# Fitting a nanobody to zebrafish NUDT18

This site on the 8-oxo-dGDP phosphatase NUDT18 from Danio rerio mixes nonpolar patches with acidic and basic side chains. A binder has to cover the nonpolar surface while offering partners to the charges it takes out of water. All structures and binding changes here are computed predictions rather than observations.

Target: MDSQSSILEENLEKILRGEGLEFDSVAEQVDPVTLRKNVCYIVGAVIFNSKEEVLMVQEAKRECYGRWYLPAGRMEECESILEALQREVREEAGIDCQPITLLLVQEQGPRWVRFIFLAEETGGSLKTTAEADDESLQAHWWDRKSPLPLRAHDILSLIDAGLKYRRNPWFPVTQPVDFPCHVVCQRLFLTFISSRADADDRLWLLMSNNNTSHHPRLPIVVSFRTYISKAVSKLIEDCMPSSYISVHIRGILGVQHNGRIPGKTDGICFNTLVLLENTEEGAEIGSPPSLETDCYRWQEVTNQGLKAKIIERIKDGSVLPFQSL

Starting nanobody: QVQLQESGGGLVQAGGSLRLSCTTSGFTFSYYAFSWFRQAPGEEREFVGAISGSGGYTDYADSVKGRFTISRDNAKNTFYLQMNSLKTEDTAVYYCAKDIFGYSYGYTDSYFDYWGQGTQVTVSS

The predicted pose of the binder on its target:
Amino acid sequence: MDSQSSILEENLEKILRGEGLEFDSVAEQVDPVTLRKNVCYIVGAVIFNSKEEVLMVQEAKRECYGRWYLPAGRMEECESILEALQREVREEAGIDCQPITLLLVQEQGPRWVRFIFLAEETGGSLKTTAEADDESLQAHWWDRKSPLPLRAHDILSLIDAGLKYRRNPWFPVTQPVDFPCHVVCQRLFLTFISSRADADDRLWLLMSNNNTSHHPRLPIVVSFRTYISKAVSKLIEDCMPSSYISVHIRGILGVQHNGRIPGKTDGICFNTLVLLENTEEGAEIGSPPSLETDCYRWQEVTNQGLKAKIIERIKDGSVLPFQSL
Amino acid sequence: QVQLQESGGGLVQAGGSLRLSCTTSGFTFSYYAFSWFRQAPGEEREFVGAISGSGGYTDYADSVKGRFTISRDNAKNTFYLQMNSLKTEDTAVYYCAKDIFGYSYGYTDSYFDYWGQGTQVTVSS
């Protein structure tokens, strides 16, 4: 095993654990994004008390005045995603919290992303009507049964996801990690699996080619003007134009961001699990699709332990849902 | 082309049993989790239960837990809903659905990319 293979395997393990990797330069010339100028990030929290009541805030905004929602709001400059969550919960509900895991990431193209967390109360006290301000009127624990005028009903499925996580915790947890990124992009954990009835599965990963680095790297796709997920489909269409290949974006393994330098580190890198399927009826494919470029290559995963972890993640693992609105 | 097809619905008396099947084609069955949903007239579609790709993990709505069992046969590209101790409240159209994200802990409609046409289950008193 050469040192390049060992480094690759270590990096793949980190991504599977939800850790981060140093963000490398992208192949394209792309201007950095800037928070509150051309990207908007939203954080929201699902928090339960010991009675499994959920933390709710009463909206102060004119359009939804007096209606109830989860604690949520926009990220500010120089904040991490986790810092923004803790600040918003404190401002709107008076509660200190510790994030446990992401439950969902939502997007409307590269300019708008929302992060929903399960979190736990660690201190503070509920905001009362005497403390009402522009952020919120008050906060309460909701028993999820009593009538409550909601701002929107989309939070009901998020609350349910939080409850299900508490009953059956997902492993590993998915938390944003402190790594700078200047664009909104995806690092692709892009898999092809050859399945035969009489043999073990074989697994390939798509790798970047033509880099001067001492070690191979996972591909990075940058999101420009369309939904973040569409950038993956564009790469496949360009590199593997076959009507028999189906692309399945399975979800997010990890999120990288740090936001420390406005206009330079306001980007986000999603580590995204992608599965390719051969949709040709009745065929079993022993090799991955042909590539119409030398920018990428297929790398077979021959380490049996690592292969088993990846296949288990695809068959039985949970990945963070990535929803385009 | 991805297809899911339910079968096994019908009329059954309260306290009885029924087994639904969902036969699939067009993808590698063992790599995906699946769920059963149901919809009674005038109500929203509700989650019934889910099964992971290997079958090692299952989850159920509280209303059916202990009475319904999901299983899968990866050799036949088919998964099942065994319904025992049926109640009139179980009357609904039952749908099978393919999970986009593998075995996720959220069961909203948008997490499923392909759905069957549905099969009617009617439980008489």

Numbering is sequential along each chain. Initially, binder Tyr31 in CDR1 rests against target Ile193, Leu275 and Ile314, CDR2 hydrogen-bonds to target Asp316, and CDR3 reaches target Lys164, Trp170 and Pro321. Each design modifies the best so far, called the incumbent.

## Ser104Leu and Tyr107Leu

Following Ser104Leu and Tyr107Leu, the complex shows severely impaired predicted binding. In CDR3, Ser104 has no stable contact, while Tyr107 leans on target Lys164. The variant cannot be placed reliably, so contacts cannot apportion the blame.

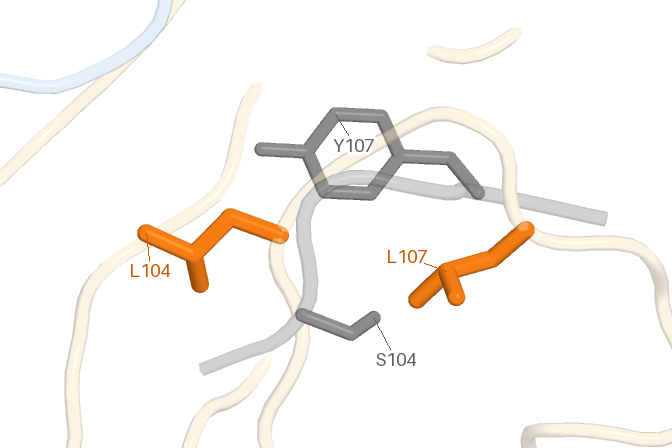
Ser104Leu and Tyr107Leu, with the old binder overlaid on the new pose, old side chains gray, new ones orange, and no target residue (blue elsewhere) near enough to draw. In every panel, a dashed line is a polar contact in that particular model; only those that persist from model to model count as bonds in the text.

## Gly106Asp and Tyr107Leu

Once Gly106Asp and Tyr107Leu are made, the binder is expected to grip far more loosely than the incumbent. Gly106 originally grazes target Ala161, and again no dependable pose emerges. Both setbacks remove the Tyr107 ring, but neither isolates that change.

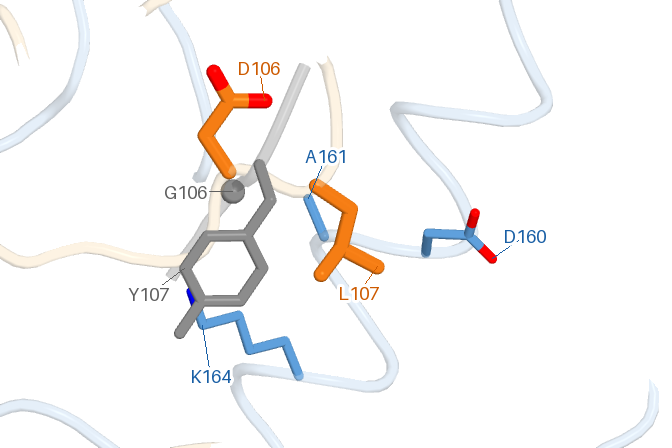
Gly106Asp and Tyr107Leu beside target Asp160, Ala161 and Lys164.

## Ser104Thr

With Ser104Thr, the binder is predicted to be about as tight as the incumbent. The previously idle position now hydrogen-bonds to target Ser318 and, through its backbone, Lys164. Binder Ser110 loses its bond to target Gln323, so gains and losses may cancel.

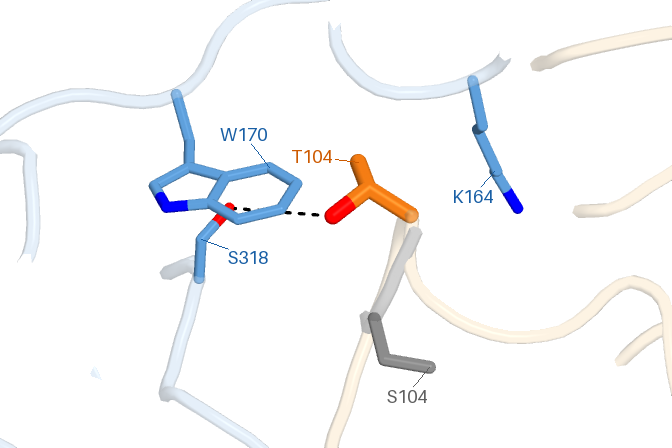
Ser104Thr with target Lys164, Trp170 and Ser318.

## Gly56Arg

Introduced into the incumbent, Gly56Arg produces essentially no net change in predicted binding. Where glycine has no lasting contact, this CDR2 arginine forms salt bridges with target Glu312 and Asp316. However, the pose shifts and CDR1 sheds contacts with target Arg250, Glu277 and Ile314, plausibly offsetting the benefit. The starting design remains the incumbent.

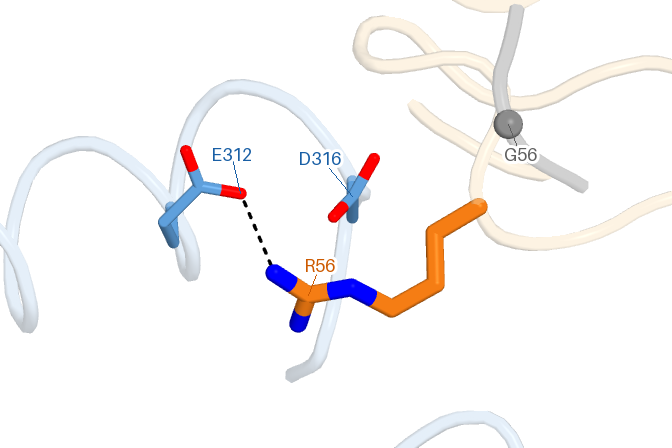
Gly56Arg with target Glu312 and Asp316.

## Thr28Lys and Gly56Arg

The verdict on Thr28Lys with Gly56Arg is improved predicted binding. Arg56 makes the same salt bridges. In CDR1, Lys28 trades threonine's side-chain hydrogen bond to target Glu277 for packing, keeps the backbone bond, and reaches the backbone of target Ile193. Since Arg56 alone is neutral, the longer, positive lysine appears to matter, by itself or in combination. Both substitutions carry forward.

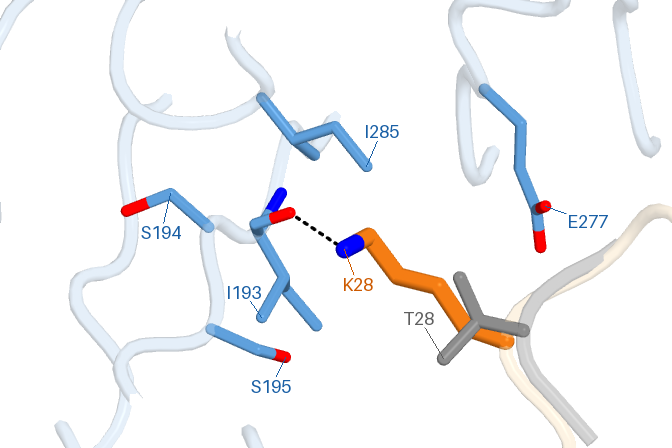
Thr28Lys near target Ile193, Ser195 and Glu277.

## Tyr107Phe

Following Tyr107Phe, modelled binding is about unchanged. Without its hydroxyl, the ring gives up hydrogen bonding and packing with target Lys164 and settles against Asp160. A new salt bridge from binder Asp62 to target Arg167 may compensate. The incumbent keeps tyrosine.

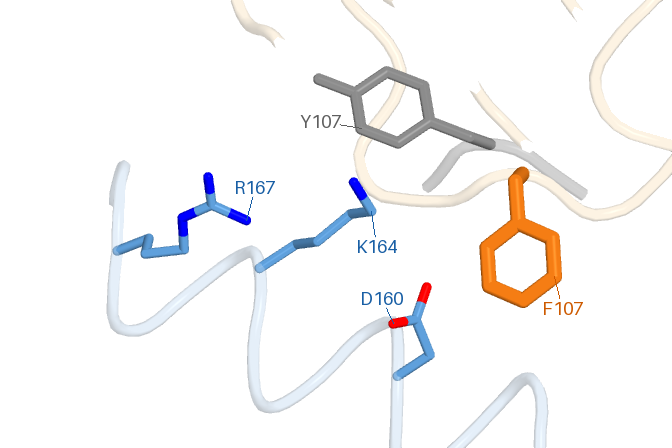
Tyr107Phe with target Asp160, Lys164 and Arg167.

## Ser52His and Tyr105Gln

Once Ser52His and Tyr105Gln are made, the predicted grip is far looser than the incumbent's. Ser52 in CDR2 had hydrogen-bonded to target Asp316, while Tyr105 in CDR3 lay against target Leu104, Ala161, Trp170 and Pro321. Crowding by histidine or lost aromatic packing could be responsible, but there is no trustworthy pose to distinguish them.

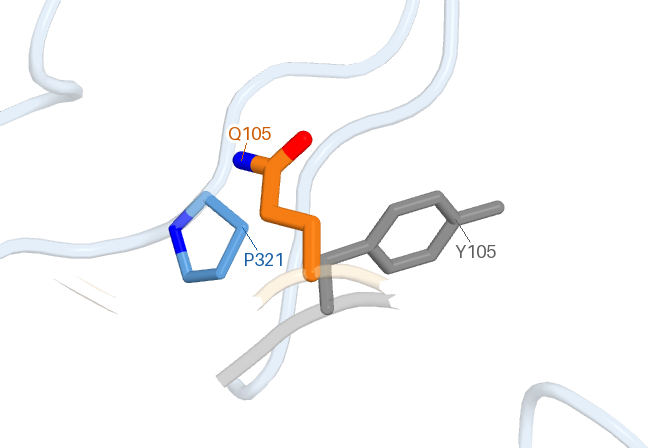
Tyr105Gln near target Pro321, with the old binder overlaid on the new pose.

## Phe34Met, Tyr57Arg and Gly106Pro

The design combining Phe34Met, Tyr57Arg and Gly106Pro is a tighter predicted binder than the incumbent. In CDR2, Tyr57 simply rests on target Asp316; arginine adds a salt bridge there, lies against Trp170 and bonds to the Pro169 backbone. Gly106 only brushes target Lys164, whereas proline meets Gln323 and may stiffen CDR3. Position 34 in CDR1 has no persistent contact either way. Charge pairing is an attractive explanation, but no substitution is isolated, and all three carry forward.

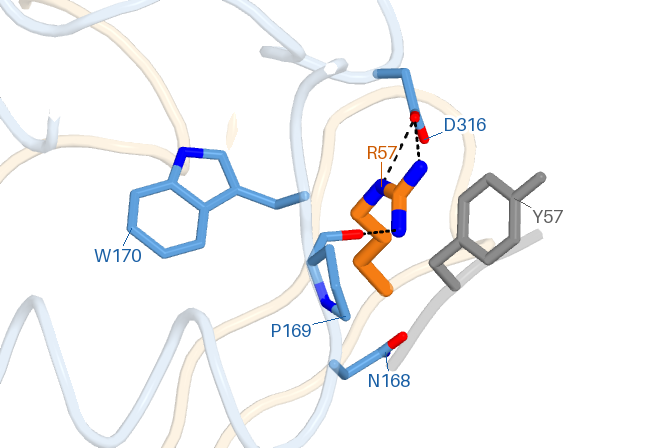
Tyr57Arg with target Asn168, Pro169, Trp170 and Asp316.

## Phe101Trp

Introduced into the new incumbent, Phe101Trp produces a loss in predicted binding. This CDR3 position keeps its backbone bond to target Arg250 and gains packing against Ile249 and Phe322. Other binder residues lose packing with target Lys164, Glu312 and Lys315, suggesting that the larger ring fits at a cost elsewhere.

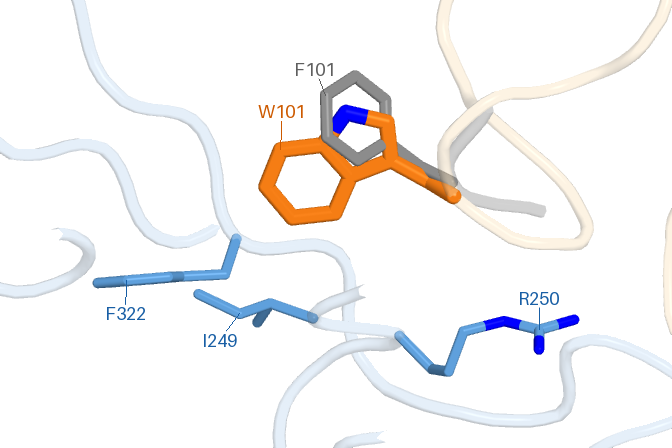
Phe101Trp with target Ile249, Arg250 and Phe322.

## Ala33Ser, Phe101Trp and Asp109Glu

For Ala33Ser, Phe101Trp and Asp109Glu together, the computed verdict is reduced binding. Positions 33 in CDR1 and 109 in CDR3 lack stable contacts before and after. Trp101 again touches target Ile249 and retains the Arg250 bond. The result echoes tryptophan alone, though these contacts do not explain it.

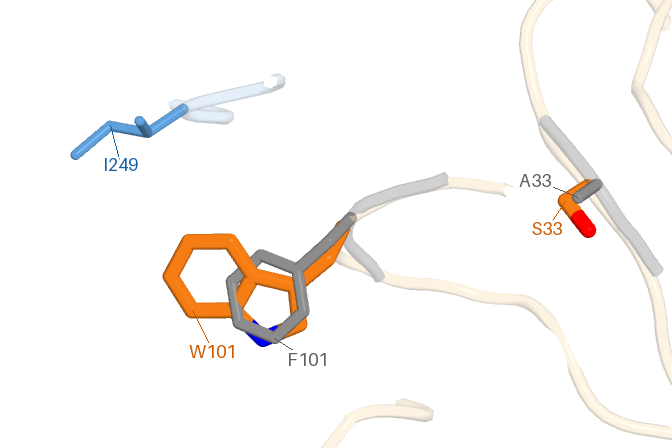
Phe101Trp and Ala33Ser with target Ile249.

## Lys98Arg and Phe101Trp

Following Lys98Arg and Phe101Trp, the complex shows roughly unchanged predicted binding. In CDR3, Lys98 has no steady partner, but arginine forms a salt bridge with target Glu277. Trp101 exchanges the bond to target Arg250 for packing along Pro321, Phe322 and Gln323. Arginine seems to offset tryptophan's cost, and the incumbent stands.

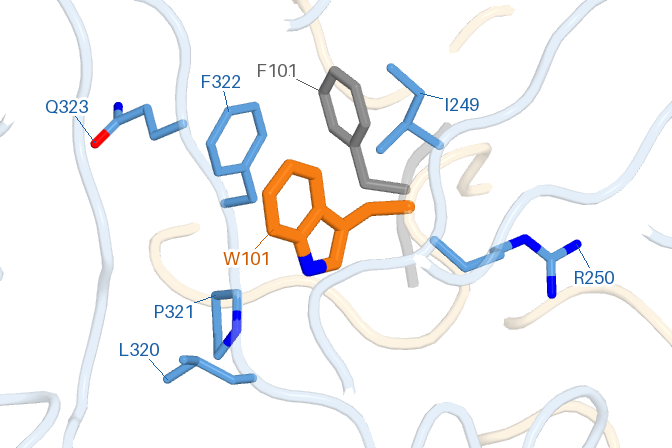
Phe101Trp near target Arg250, Pro321, Phe322 and Gln323.

## Tyr31Phe and Arg56Tyr

Once Tyr31Phe and Arg56Tyr are made, the binder is expected to hold about as tightly as the incumbent. Phe31 stays on the nonpolar patch but loses the hydrogen bond to target Asp201, and Tyr56 merely skims target Glu312, without a salt bridge. New hydrogen bonds from binder Lys28 and Thr58 may make up the difference. Neither substitution is kept.

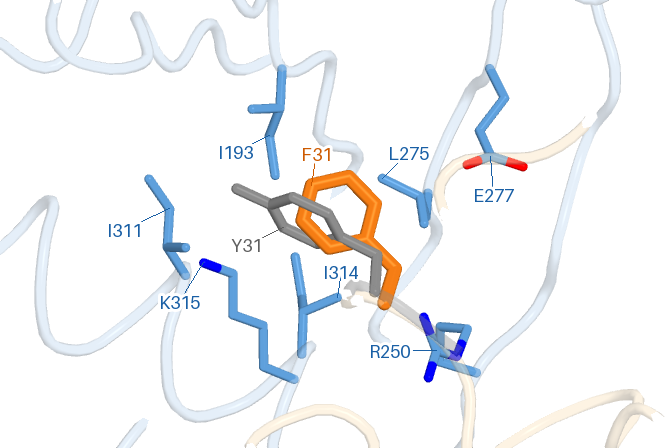
Tyr31Phe near target Ile193, Leu275, Ile314 and Lys315.

## Lys98Arg

Evaluated alone, Lys98Arg gives a tighter predicted binder than the incumbent. The salt bridge to target Glu277 returns, probably because arginine's longer reach and broad guanidinium group engage a carboxylate that lysine misses. Binder Ser30 also gains a hydrogen bond to target Lys315. Arg98 carries forward.

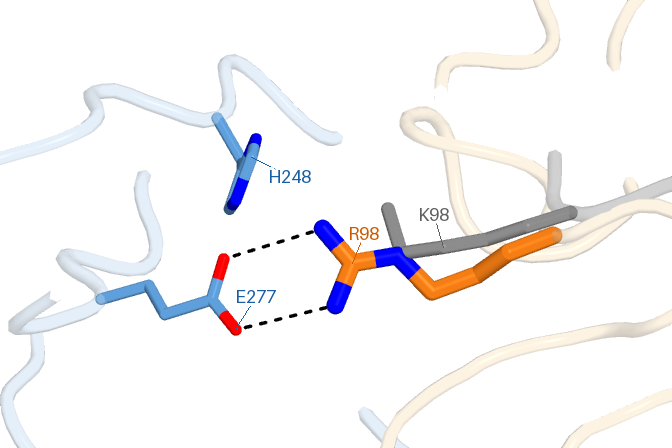
Lys98Arg with target His248 and Glu277.

## Ala33Ser and Tyr107Leu

Introduced into this incumbent, Ala33Ser and Tyr107Leu produce a slight loss in predicted binding. Position 33 still has no stable contact. Leu107 forfeits tyrosine's hydrogen bond and packing with target Lys164 and only grazes Gln323. A new salt bridge from binder Asp59 to target Lys164 may soften the loss. Both substitutions are dropped.

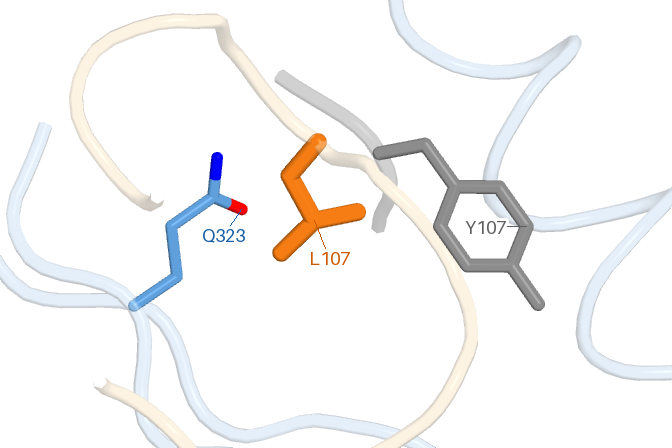
Tyr107Leu near target Gln323, with the old binder overlaid on the new pose.

## The resulting nanobody

The best design carries Thr28Lys, Phe34Met, Gly56Arg, Tyr57Arg, Lys98Arg and Gly106Pro. It is predicted to bind far better than the start, with a confidently modelled interface.

Final sequence: QVQLQESGGGLVQAGGSLRLSCTTSGFKFSYYAMSWFRQAPGEEREFVGAISGSGRRTDYADSVKGRFTISRDNAKNTFYLQMNSLKTEDTAVYYCARDIFGYSYPYTDSYFDYWGQGTQVTVSS

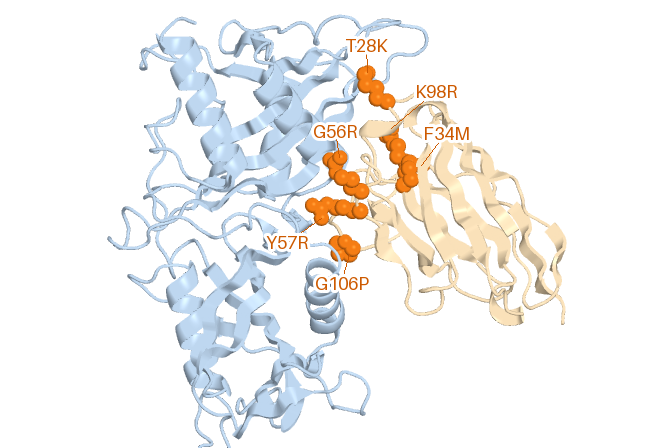
The final complex, with the target pale blue, the binder pale orange and substituted side chains as orange spheres.

## What this target wants

The predictions favor long, positive side chains facing the target's acids. The clearest case is binder Arg98 against target Glu277. Binder Arg56 and Arg57 around target Glu312 and Asp316, and binder Lys28 near target Ile193, are supported only in combinations.

Aromatic rings supply much of the modelled packing: binder Tyr31 on target Ile193 and Ile314, binder Tyr105 along target Pro321 to Gln323, and binder Tyr107 at target Lys164. The hydroxyls at 31 and 107 appear dispensable.

The predictions disfavor enlarging binder Phe101 to tryptophan. They also argue against leucine at 107 and against histidine at 52 with glutamine at 105, although these appear only in paired substitutions. A new contact seems to pay only when the rest of the interface can accommodate it.